A tryptophan in a short loop, followed by a glutamine and an arginine, marks the site considered here on the Klebsiella lipoprotein YedD. The binder is a nanobody of 116 residues, numbered sequentially along its chain rather than by an antibody convention. All structures and changes in binding are computed, not measured.

The target sequence is: MMKKIVMAGALLTLAGCVQVDTYEAVVKAPAPAGLEGFWQSKGPQSAMVSPEAIATFIVTKDGDTLDCRQWQRVIAEPGKLMNRDNQVYNVTSSLDIYPIERNGNTLEYDRMTLTRVERLTPECEQAWKKNQTVSTTAQ

The starting nanobody is: QLQLVESGGGLVQAGGSLRLSCTASGSVASMGWFRQGPGKEREFVAYIFLDDGSTYYADSVKGRFTISRDNAKNTLYLQMNSLKSEDTAVYYCAAAVRPSSLGLVWGKGTRVTVSS

Predicted structure:
């Protein structure tokens, strides 16, 4: 799974790619030990679009997530952790499915390297608070 | 597999205008223009999100450049007016396939030279 989810060459790196029917059907998994918390792209990533871009990934103990990306605007996607075949994934509400690989205080997520952080950006904190409000009013 | 093809670069005198085009080979969620001047790092110029049409500009080009899109042709435009010598650069089209993606697909670039 590691590095196989990155498109290398002409082959689909996710042979037997994980799919889900609907977001509602995803069975939410609790966070494995060490995954709960705030994760954020460190500094400028040399292959990425802009040194000003920030990817933030939030994981709760119960397996609720927020994928919050910001550059010129904030795009925040709520999600659920999902276990399948001994691999943890984030499944976003728009049905993006990302494998998660943790190495101590770093994550490999959607071809980015994220590190554990103690504070959210103001923008992603606002998005997270909004997501929690929507979550408590939904079924 | 997404391919971006820029066109419209060239030599233009200061104060003149030029229109760049970029055609995408597939579906995109957002597109924009970046540029790299001689001896400089690549910098943001203008960007558009296709879901709501919101646009963003670098301060150095606000009021002079206009980004727009023809959805039917899957084509992005940059109208550049009141060109200055400091606008001389290779201009790159970039696009994201998904709304949440920070990874951009890049075109090969088109050169703009502004002569004084």
């Amino acid at each position: 799974m590691m590095k196989k989810i990155v498109m290398a060459g002409a082959l689909l790196t996710l042979a037997g790619c994980v799919q889900v029917d609907t977001y509602e059907a995803v069975v939410k998994a609790p966070a494995p030990a060490g995954l709960e918390g705030f994760w954020q792209s460190k500094g400028p990533q040399s292959a990425m679009v802009s040194p000003e871009a920030i990817a933030t990934f939030i994981v709760t103990k119960d397996g609720d997530t927020l994928d919050c990306r910001q550059w010129q605007r904030v795009i925040a996607e709520p999600g659920k952790l999902m276990n399948r075949d001994n691999q943890v994934y984030n499944v976003t509400s728009s049905l993006d499915i990302y494998p998660i690989e943790r190495n101590g205080n770093t994550l490999e997520y959607d071809r980015m390297t994220l590190t554990r952080v103690e504070r959210l950006t103001p923008e992603c904190e606002q998005a997270w608070k909004k997501n929690q409000t929507v979550s408590t009013t939904a079924q | 597999q997404l391919q971006l093809v820029e066109s419209g670069g060239g030599l233009v005198q200061a104060g003149g205008s030029l229109r760049l085009s970029c055609t995408a080979s597939g579906s995109v969620a957002s597109m924009g223009w970046f540029r790299q001047g001689p001896g400089k790092e690549r910098e943001f110029v203008a960007y558009i999100f296709l879901d709501d049409g919101s646009t963003y500009y670098a301060d150095s080009v606000k009021g002079r450049f206009t980004i727009s899109r023809d959805n039917a042709k899957n084509t992005l435009y940059l109208q550049m007016n009141s060109l200055k010598s400091e606008d001389t650069a290779v201009y790159y089209c970039a696009a994201a396939v998904r709304p949440s993606s920070l990874g951009l697909v890049w075109g090969k670039g088109t050169r703009v030279t502004v002569s004084s």

In the starting model, the binder's Phe34, Phe44 and Tyr47 gather around target Trp71, while Phe44 and Tyr56 meet target Gln72. In and around CDR2, Phe49 lies against target Arg73, with which Asp51 and Asp52 form salt bridges. CDR3 reaches the target's strands at Arg69, Asp96 and Tyr98, and its loop at Met48 and Val49. Each candidate is made from, and compared with, the best design so far, called the working design.

The predicted outcome of Asp52 to Tyr together with Pro99 to Gln is a loss of binding. Asp52 pairs with target Arg73, whereas Pro99, in CDR3, only grazes target Ile75. The candidate cannot be placed reliably on the target. Losing the salt bridge is a plausible cause, but the two substitutions cannot be separated.

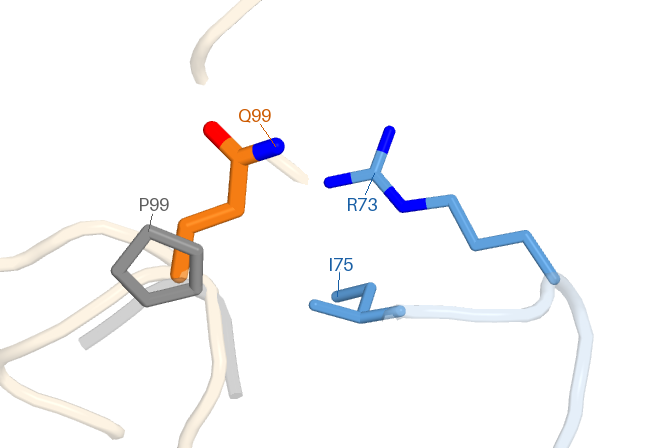
Pro99 to Gln is shown with the old side chain in gray, the new one in orange, and target Arg73 and Ile75 in blue. The close-ups each come from a single predicted structure, whose polar contacts are dashed; a bond that most other predictions lack is treated as absent in the text.

Carrying Ser54 to Glu, the binder is essentially unchanged in predicted binding. This CDR2 serine hardly reaches target Arg73, and glutamate forms a salt bridge with it, but binder Arg98 loses its hydrogen bond to target Tyr98. The changes may cancel, or an arginine already paired with aspartates may gain little from another acid. The substitution is not kept.

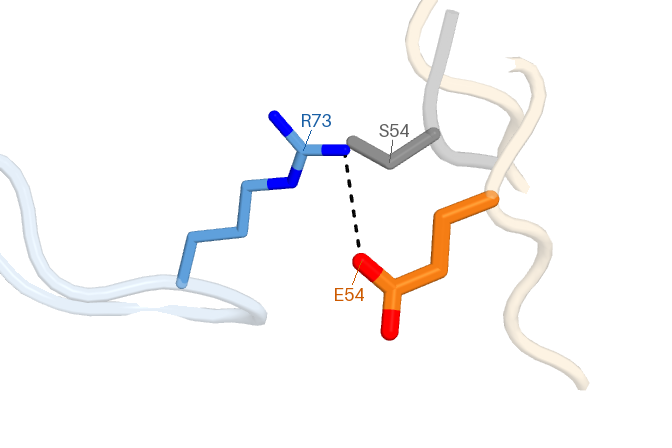
Ser54 to Glu is shown beside target Arg73.

The Arg98 to Tyr variant of the binder is predicted to lose affinity. The CDR3 arginine makes a salt bridge with target Asp96 and a hydrogen bond to target Tyr98. No dependable complex emerges for the variant, but a neutral, rigid ring presumably suits this acidic neighbourhood less well than a flexible cation.

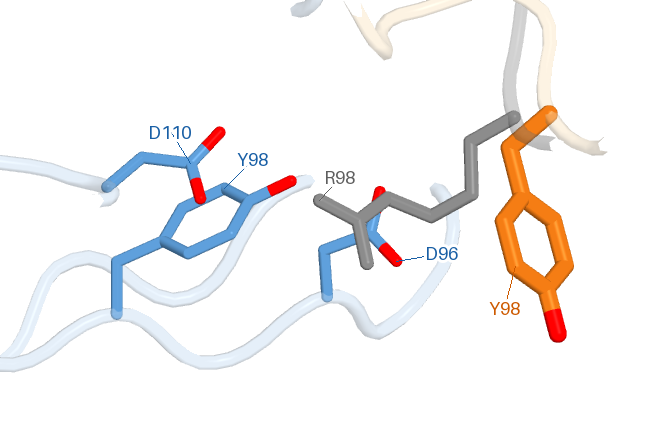
Binder Arg98 to Tyr is shown with target Asp96, Tyr98 and Asp110.

As a variant of the working design, Ser100 to Asp is modelled as a weaker binder. Ser100 engages target Arg69 through a backbone hydrogen bond, and the aspartate's placement is uncertain. Although an acid might seem suited to a nearby arginine, target Glu77 and Asp96 also lie in this region and could repel it.

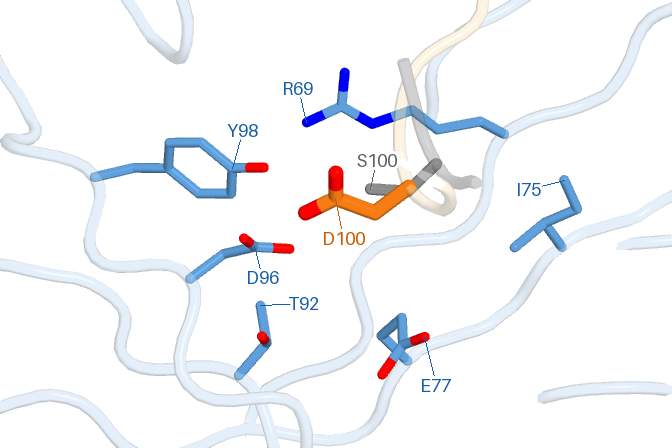
Ser100 to Asp, laid onto the earlier pose, is shown among target Arg69, Ile75, Glu77 and Asp96.

The computed outcome of Asp52 to Trp with Tyr56 to Asn is a large loss of binding. The pair removes both a carboxylate that binds target Arg73 and the ring that rests on target Gln72. With no trustworthy model of the new complex, this candidate alone cannot apportion the loss.

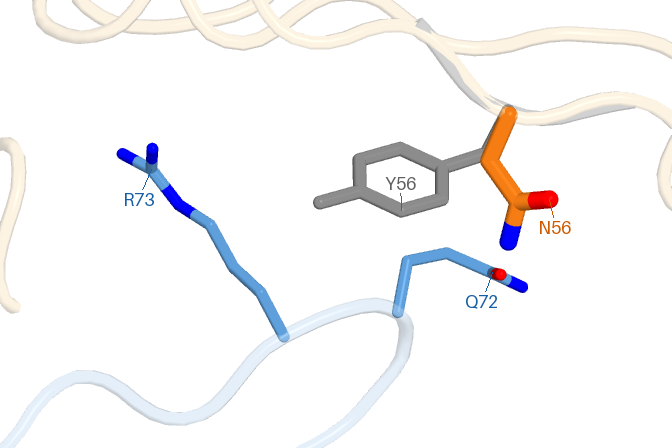
Tyr56 to Asn, laid onto the earlier pose, is shown with target Gln72 and Arg73.

Carrying Asp52 to Trp alone, the binder is severely impaired in predicted binding. Its position on the target is again unresolved, though a bulky, uncharged indole cannot replace the salt bridge to target Arg73. This substitution suffices to explain the preceding loss, which leaves the effect of Asn56 unknown.

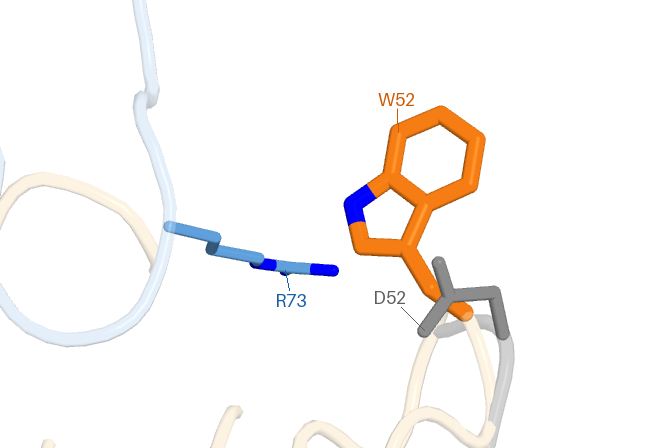
Asp52 to Trp, laid onto the earlier pose, is shown beside target Arg73.

The Phe49 to Glu variant is expected to lose much of its affinity. Phe49 lies against target Arg73, and without it the model settles on no clear arrangement. Aromatic rings pair well with the flat guanidinium group, and the result suggests that this position needs such a surface more than an opposite charge.

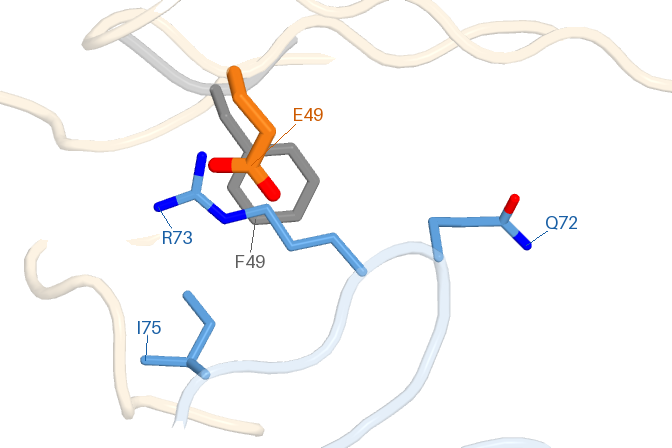
Phe49 to Glu is shown with target Gln72, Arg73 and Ile75.

Leu102 to Ala gives a binder predicted to be about as effective as the working design. The CDR3 leucine contacts target Met48 and Arg69, whereas alanine touches target Met112. Since most of the side chain can go at little cost, leucine probably makes limited use of this surface. The working design stays as it is.

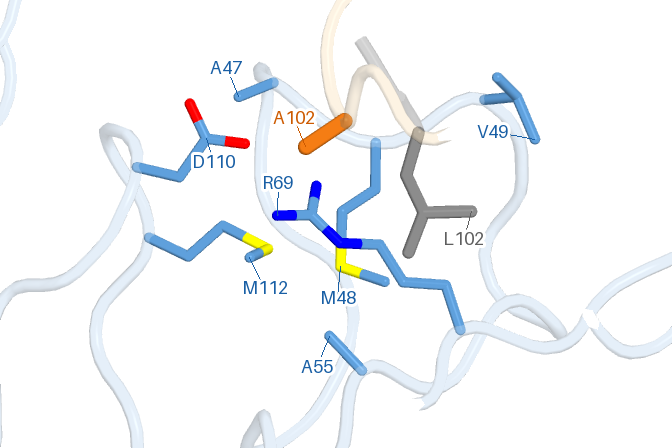
Leu102 to Ala is shown among target Met48, Val49, Arg69 and Met112.

The predicted outcome of Arg98 to Ser with Leu102 to Phe is no real change in binding. Serine gives up the arginine's salt bridge and hydrogen bond, and only brushes target Asp96. Phenylalanine keeps the leucine's partners, adds target Val49, Ala53, Ile54, Ala55, Gln70 and Met112, and makes a main-chain hydrogen bond with Val49. A gain at one position may offset a loss at the other, and the pair is not adopted.

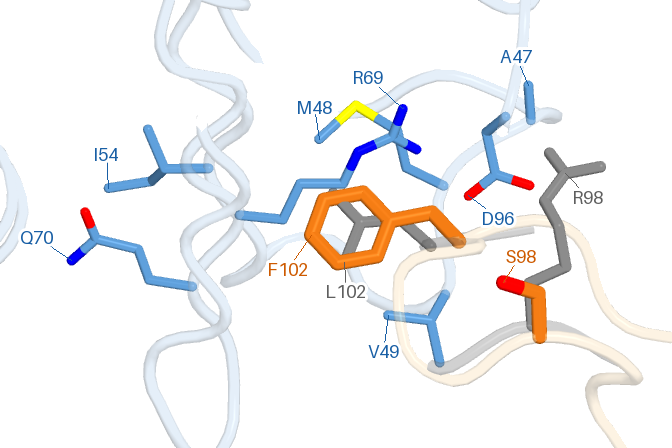
Leu102 to Phe and Arg98 to Ser are shown with target Met48, Val49, Ile54, Arg69 and Asp96.

With Phe49 to Met, the binder is impaired in computed binding. The ring against target Arg73 is gone, and the methionine cannot be located with confidence. Taken with the glutamate result, this implies that hydrophobicity is not enough and that the flat aromatic face matters.

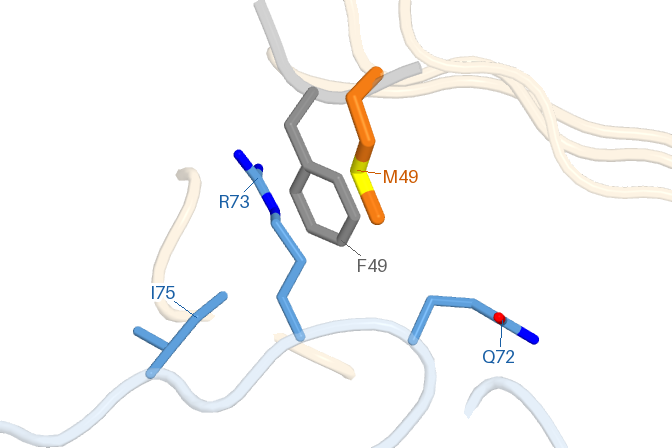
Phe49 to Met is shown with target Gln72, Arg73 and Ile75.

The variant combining Tyr56 to His and Ser101 to Gly loses predicted affinity. Tyr56 rests on target Gln72 and Ser101 lightly touches target Arg69, but the contacts of their replacements are undetermined. A smaller ring may pack less well, or glycine may loosen CDR3; neither effect is isolated.

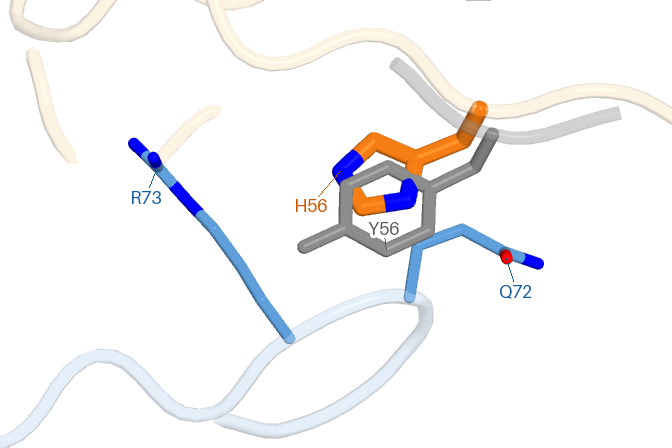
Tyr56 to His is shown beside target Gln72 and Arg73.

As a variant of the working design, Ser54 to Gln is modelled as an equally effective binder. Glutamine, like serine, makes only glancing contact with target Arg73. As glutamate also makes little difference, position 54 appears peripheral. The starting sequence remains the working design.

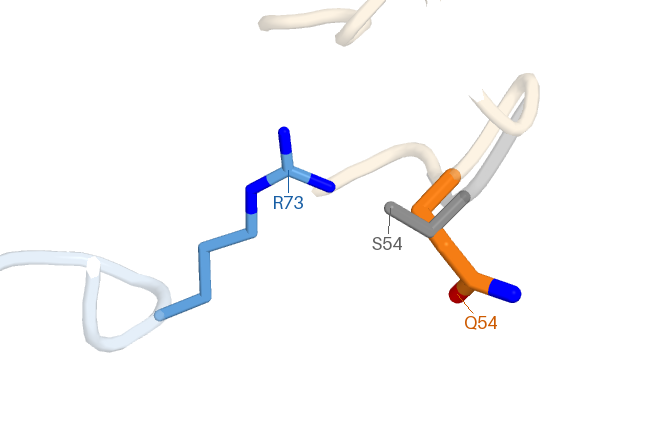
Ser54 to Gln is shown beside target Arg73.

The predicted outcome of Ser54 to Gly with Leu102 to Phe is a gain in binding. Gly54 has no persistent contact with the target. Phe102 extends beyond target Met48 and Arg69 to Val49, Ala53, Ile54, Ala55 and Met112, and again bonds to Val49 backbone to backbone. A ring filling this largely nonpolar hollow is an appealing explanation, but neither substitution is tested alone, and glycine could contribute through the shape of CDR2. Both enter the working design.

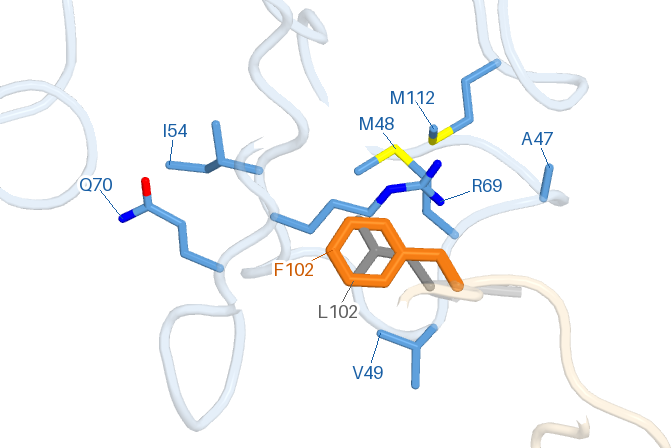
Leu102 to Phe is shown among target Met48, Val49, Ile54, Arg69 and Met112.

Carrying Pro99 to Trp, the binder is predicted to be impaired relative to the new working design. Proline scarcely meets target Ile75, whereas tryptophan packs against it. The added contact does not explain the loss, though the broad, rigid indole may be hard for the loop to accommodate.

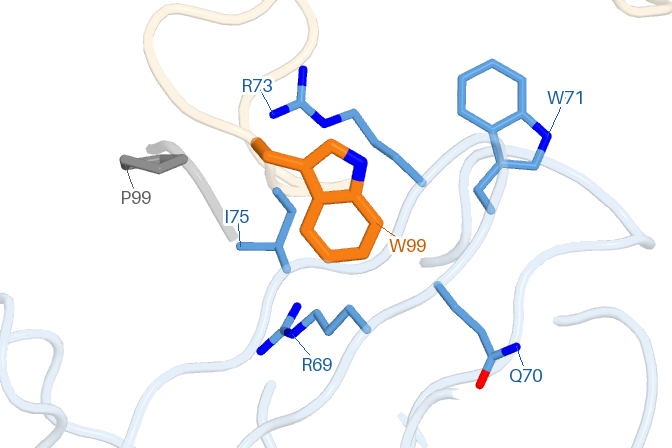
Pro99 to Trp is shown with target Arg69, Trp71, Arg73 and Ile75.

The Ser100 to Tyr variant loses affinity in the model. Serine now sits against target Arg69, while tyrosine contacts target Ile75 instead. The binder shifts, and its Phe102 loses touch with target Ala53, Ile54 and Ala55. The larger side chain seems to unseat its neighbour, which, with the aspartate result, argues for a small, neutral residue here.

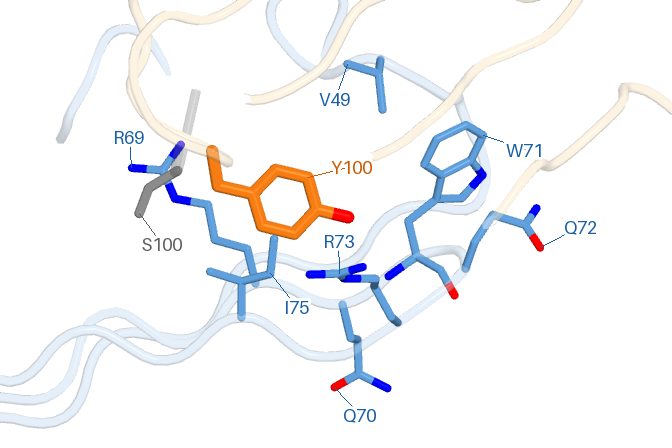
Ser100 to Tyr is shown with target Val49, Arg69, Trp71 and Ile75.

As a variant of the working design, Gly103 to Asn is predicted to be a stronger binder. Glycine makes a main-chain hydrogen bond with target Ala47. Asparagine instead packs against that alanine and hydrogen bonds to target Arg111, so a short polar side chain may help by reaching a further target loop. Asn103 is carried forward.

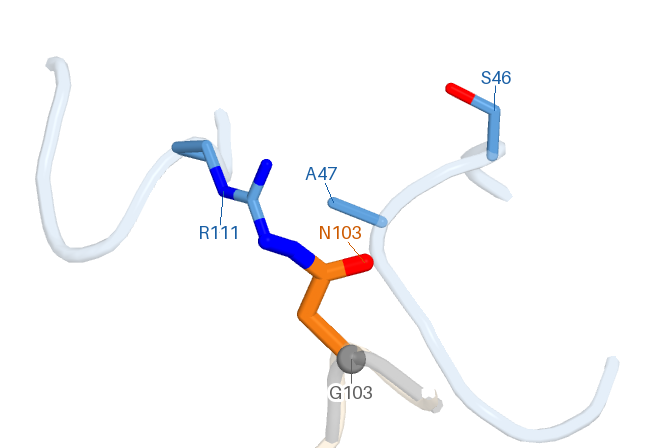
Gly103 to Asn is shown with target Ser46, Ala47 and Arg111.

The computed outcome of Pro99 to Arg is a gain in binding. In place of proline's faint contact with target Ile75, arginine forms a salt bridge with target Glu77. It also comes near the like charge of target Arg73, and binder Arg98 loses its salt bridge to target Asp96. The new pairing apparently outweighs these costs, and the contrast with tryptophan points to charge and flexibility rather than bulk. Arg99 joins the working design.

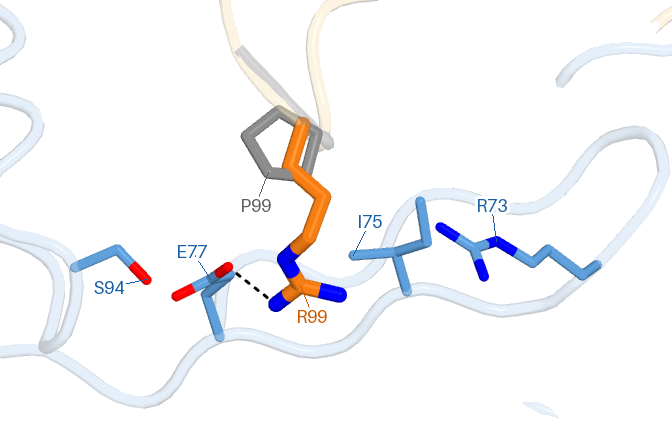
Pro99 to Arg is shown with target Arg73, Ile75, Glu77 and Ser94.

Carrying Asp51 to Ala and Phe102 to Tyr, the binder is greatly impaired in predicted binding. Alanine forfeits the salt bridge to target Arg73. Tyrosine leaves target Met48, Val49, Ile54 and Ala55, meeting Ile75 and hydrogen bonding to the backbone of Arg73. Binder Arg99 parts from target Glu77, and new hydrogen bonds from binder Tyr56 to target Arg73 and binder Ser100 to target Asp96 evidently do not compensate. The lost charge, a hydroxyl ill suited to the nonpolar hollow, or both may be responsible, and neither substitution is kept.

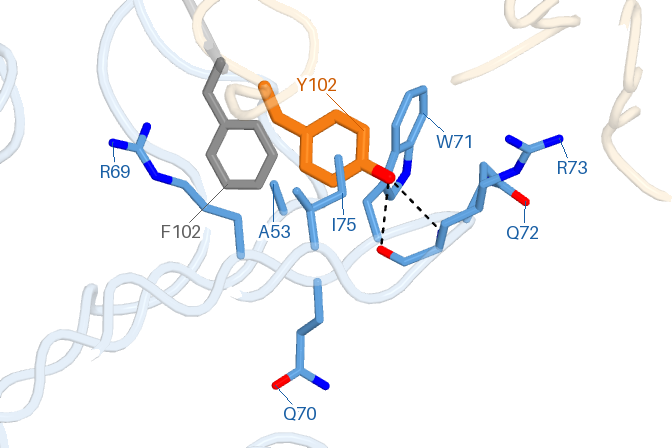
Phe102 to Tyr is shown among target Ala53, Arg69, Trp71, Arg73 and Ile75.

The best design overall carries Ser54 to Gly, Pro99 to Arg, Leu102 to Phe and Gly103 to Asn. It is predicted to bind far better than the starting nanobody, with moderate confidence in the modelled interface.

Its sequence is: QLQLVESGGGLVQAGGSLRLSCTASGSVASMGWFRQGPGKEREFVAYIFLDDGGTYYADSVKGRFTISRDNAKNTLYLQMNSLKSEDTAVYYCAAAVRRSSFNLVWGKGTRVTVSS

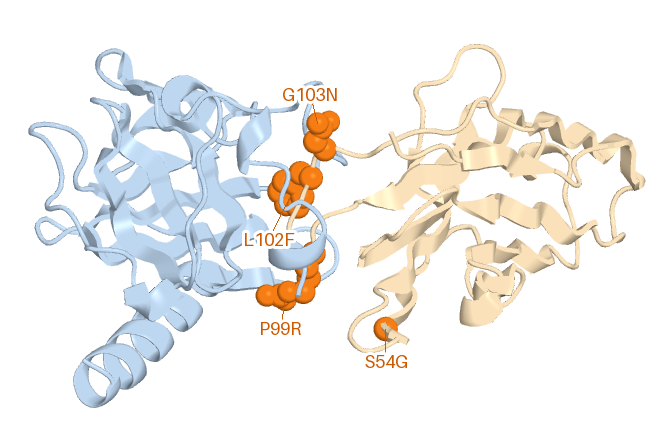
The whole final complex is shown with the target in pale blue, the binder in pale orange, and the side chains that differ from the start as orange spheres.

The predictions favor a binder that meets target Arg73 with both an aromatic ring and negative charge, supplied by Phe49, Asp52 and probably Asp51. The binder's Phe34, Phe44 and Tyr47 surround target Trp71 and its Tyr56 covers target Gln72, although none of these is varied alone. In CDR3, the favored arrangement has phenylalanine at 102 in the hollow by target Met48, Val49 and Ile54, a small neutral residue at 100, and a long cation at 99 for target Glu77. Arginine also suits position 98, where it finally pairs with target Asp110 and contacts target Tyr98. Asparagine is preferred to glycine at 103, though its contacts do not persist in the final model, and position 54 tolerates several residues.

The predictions disfavor replacing the ring at 49, exchanging the acid at 52 for a bulky aromatic, placing an acid at 100, and introducing large aromatics at 98 to 100. An added contact is not in itself a predicted gain, and each has to be weighed against what it displaces elsewhere in the interface.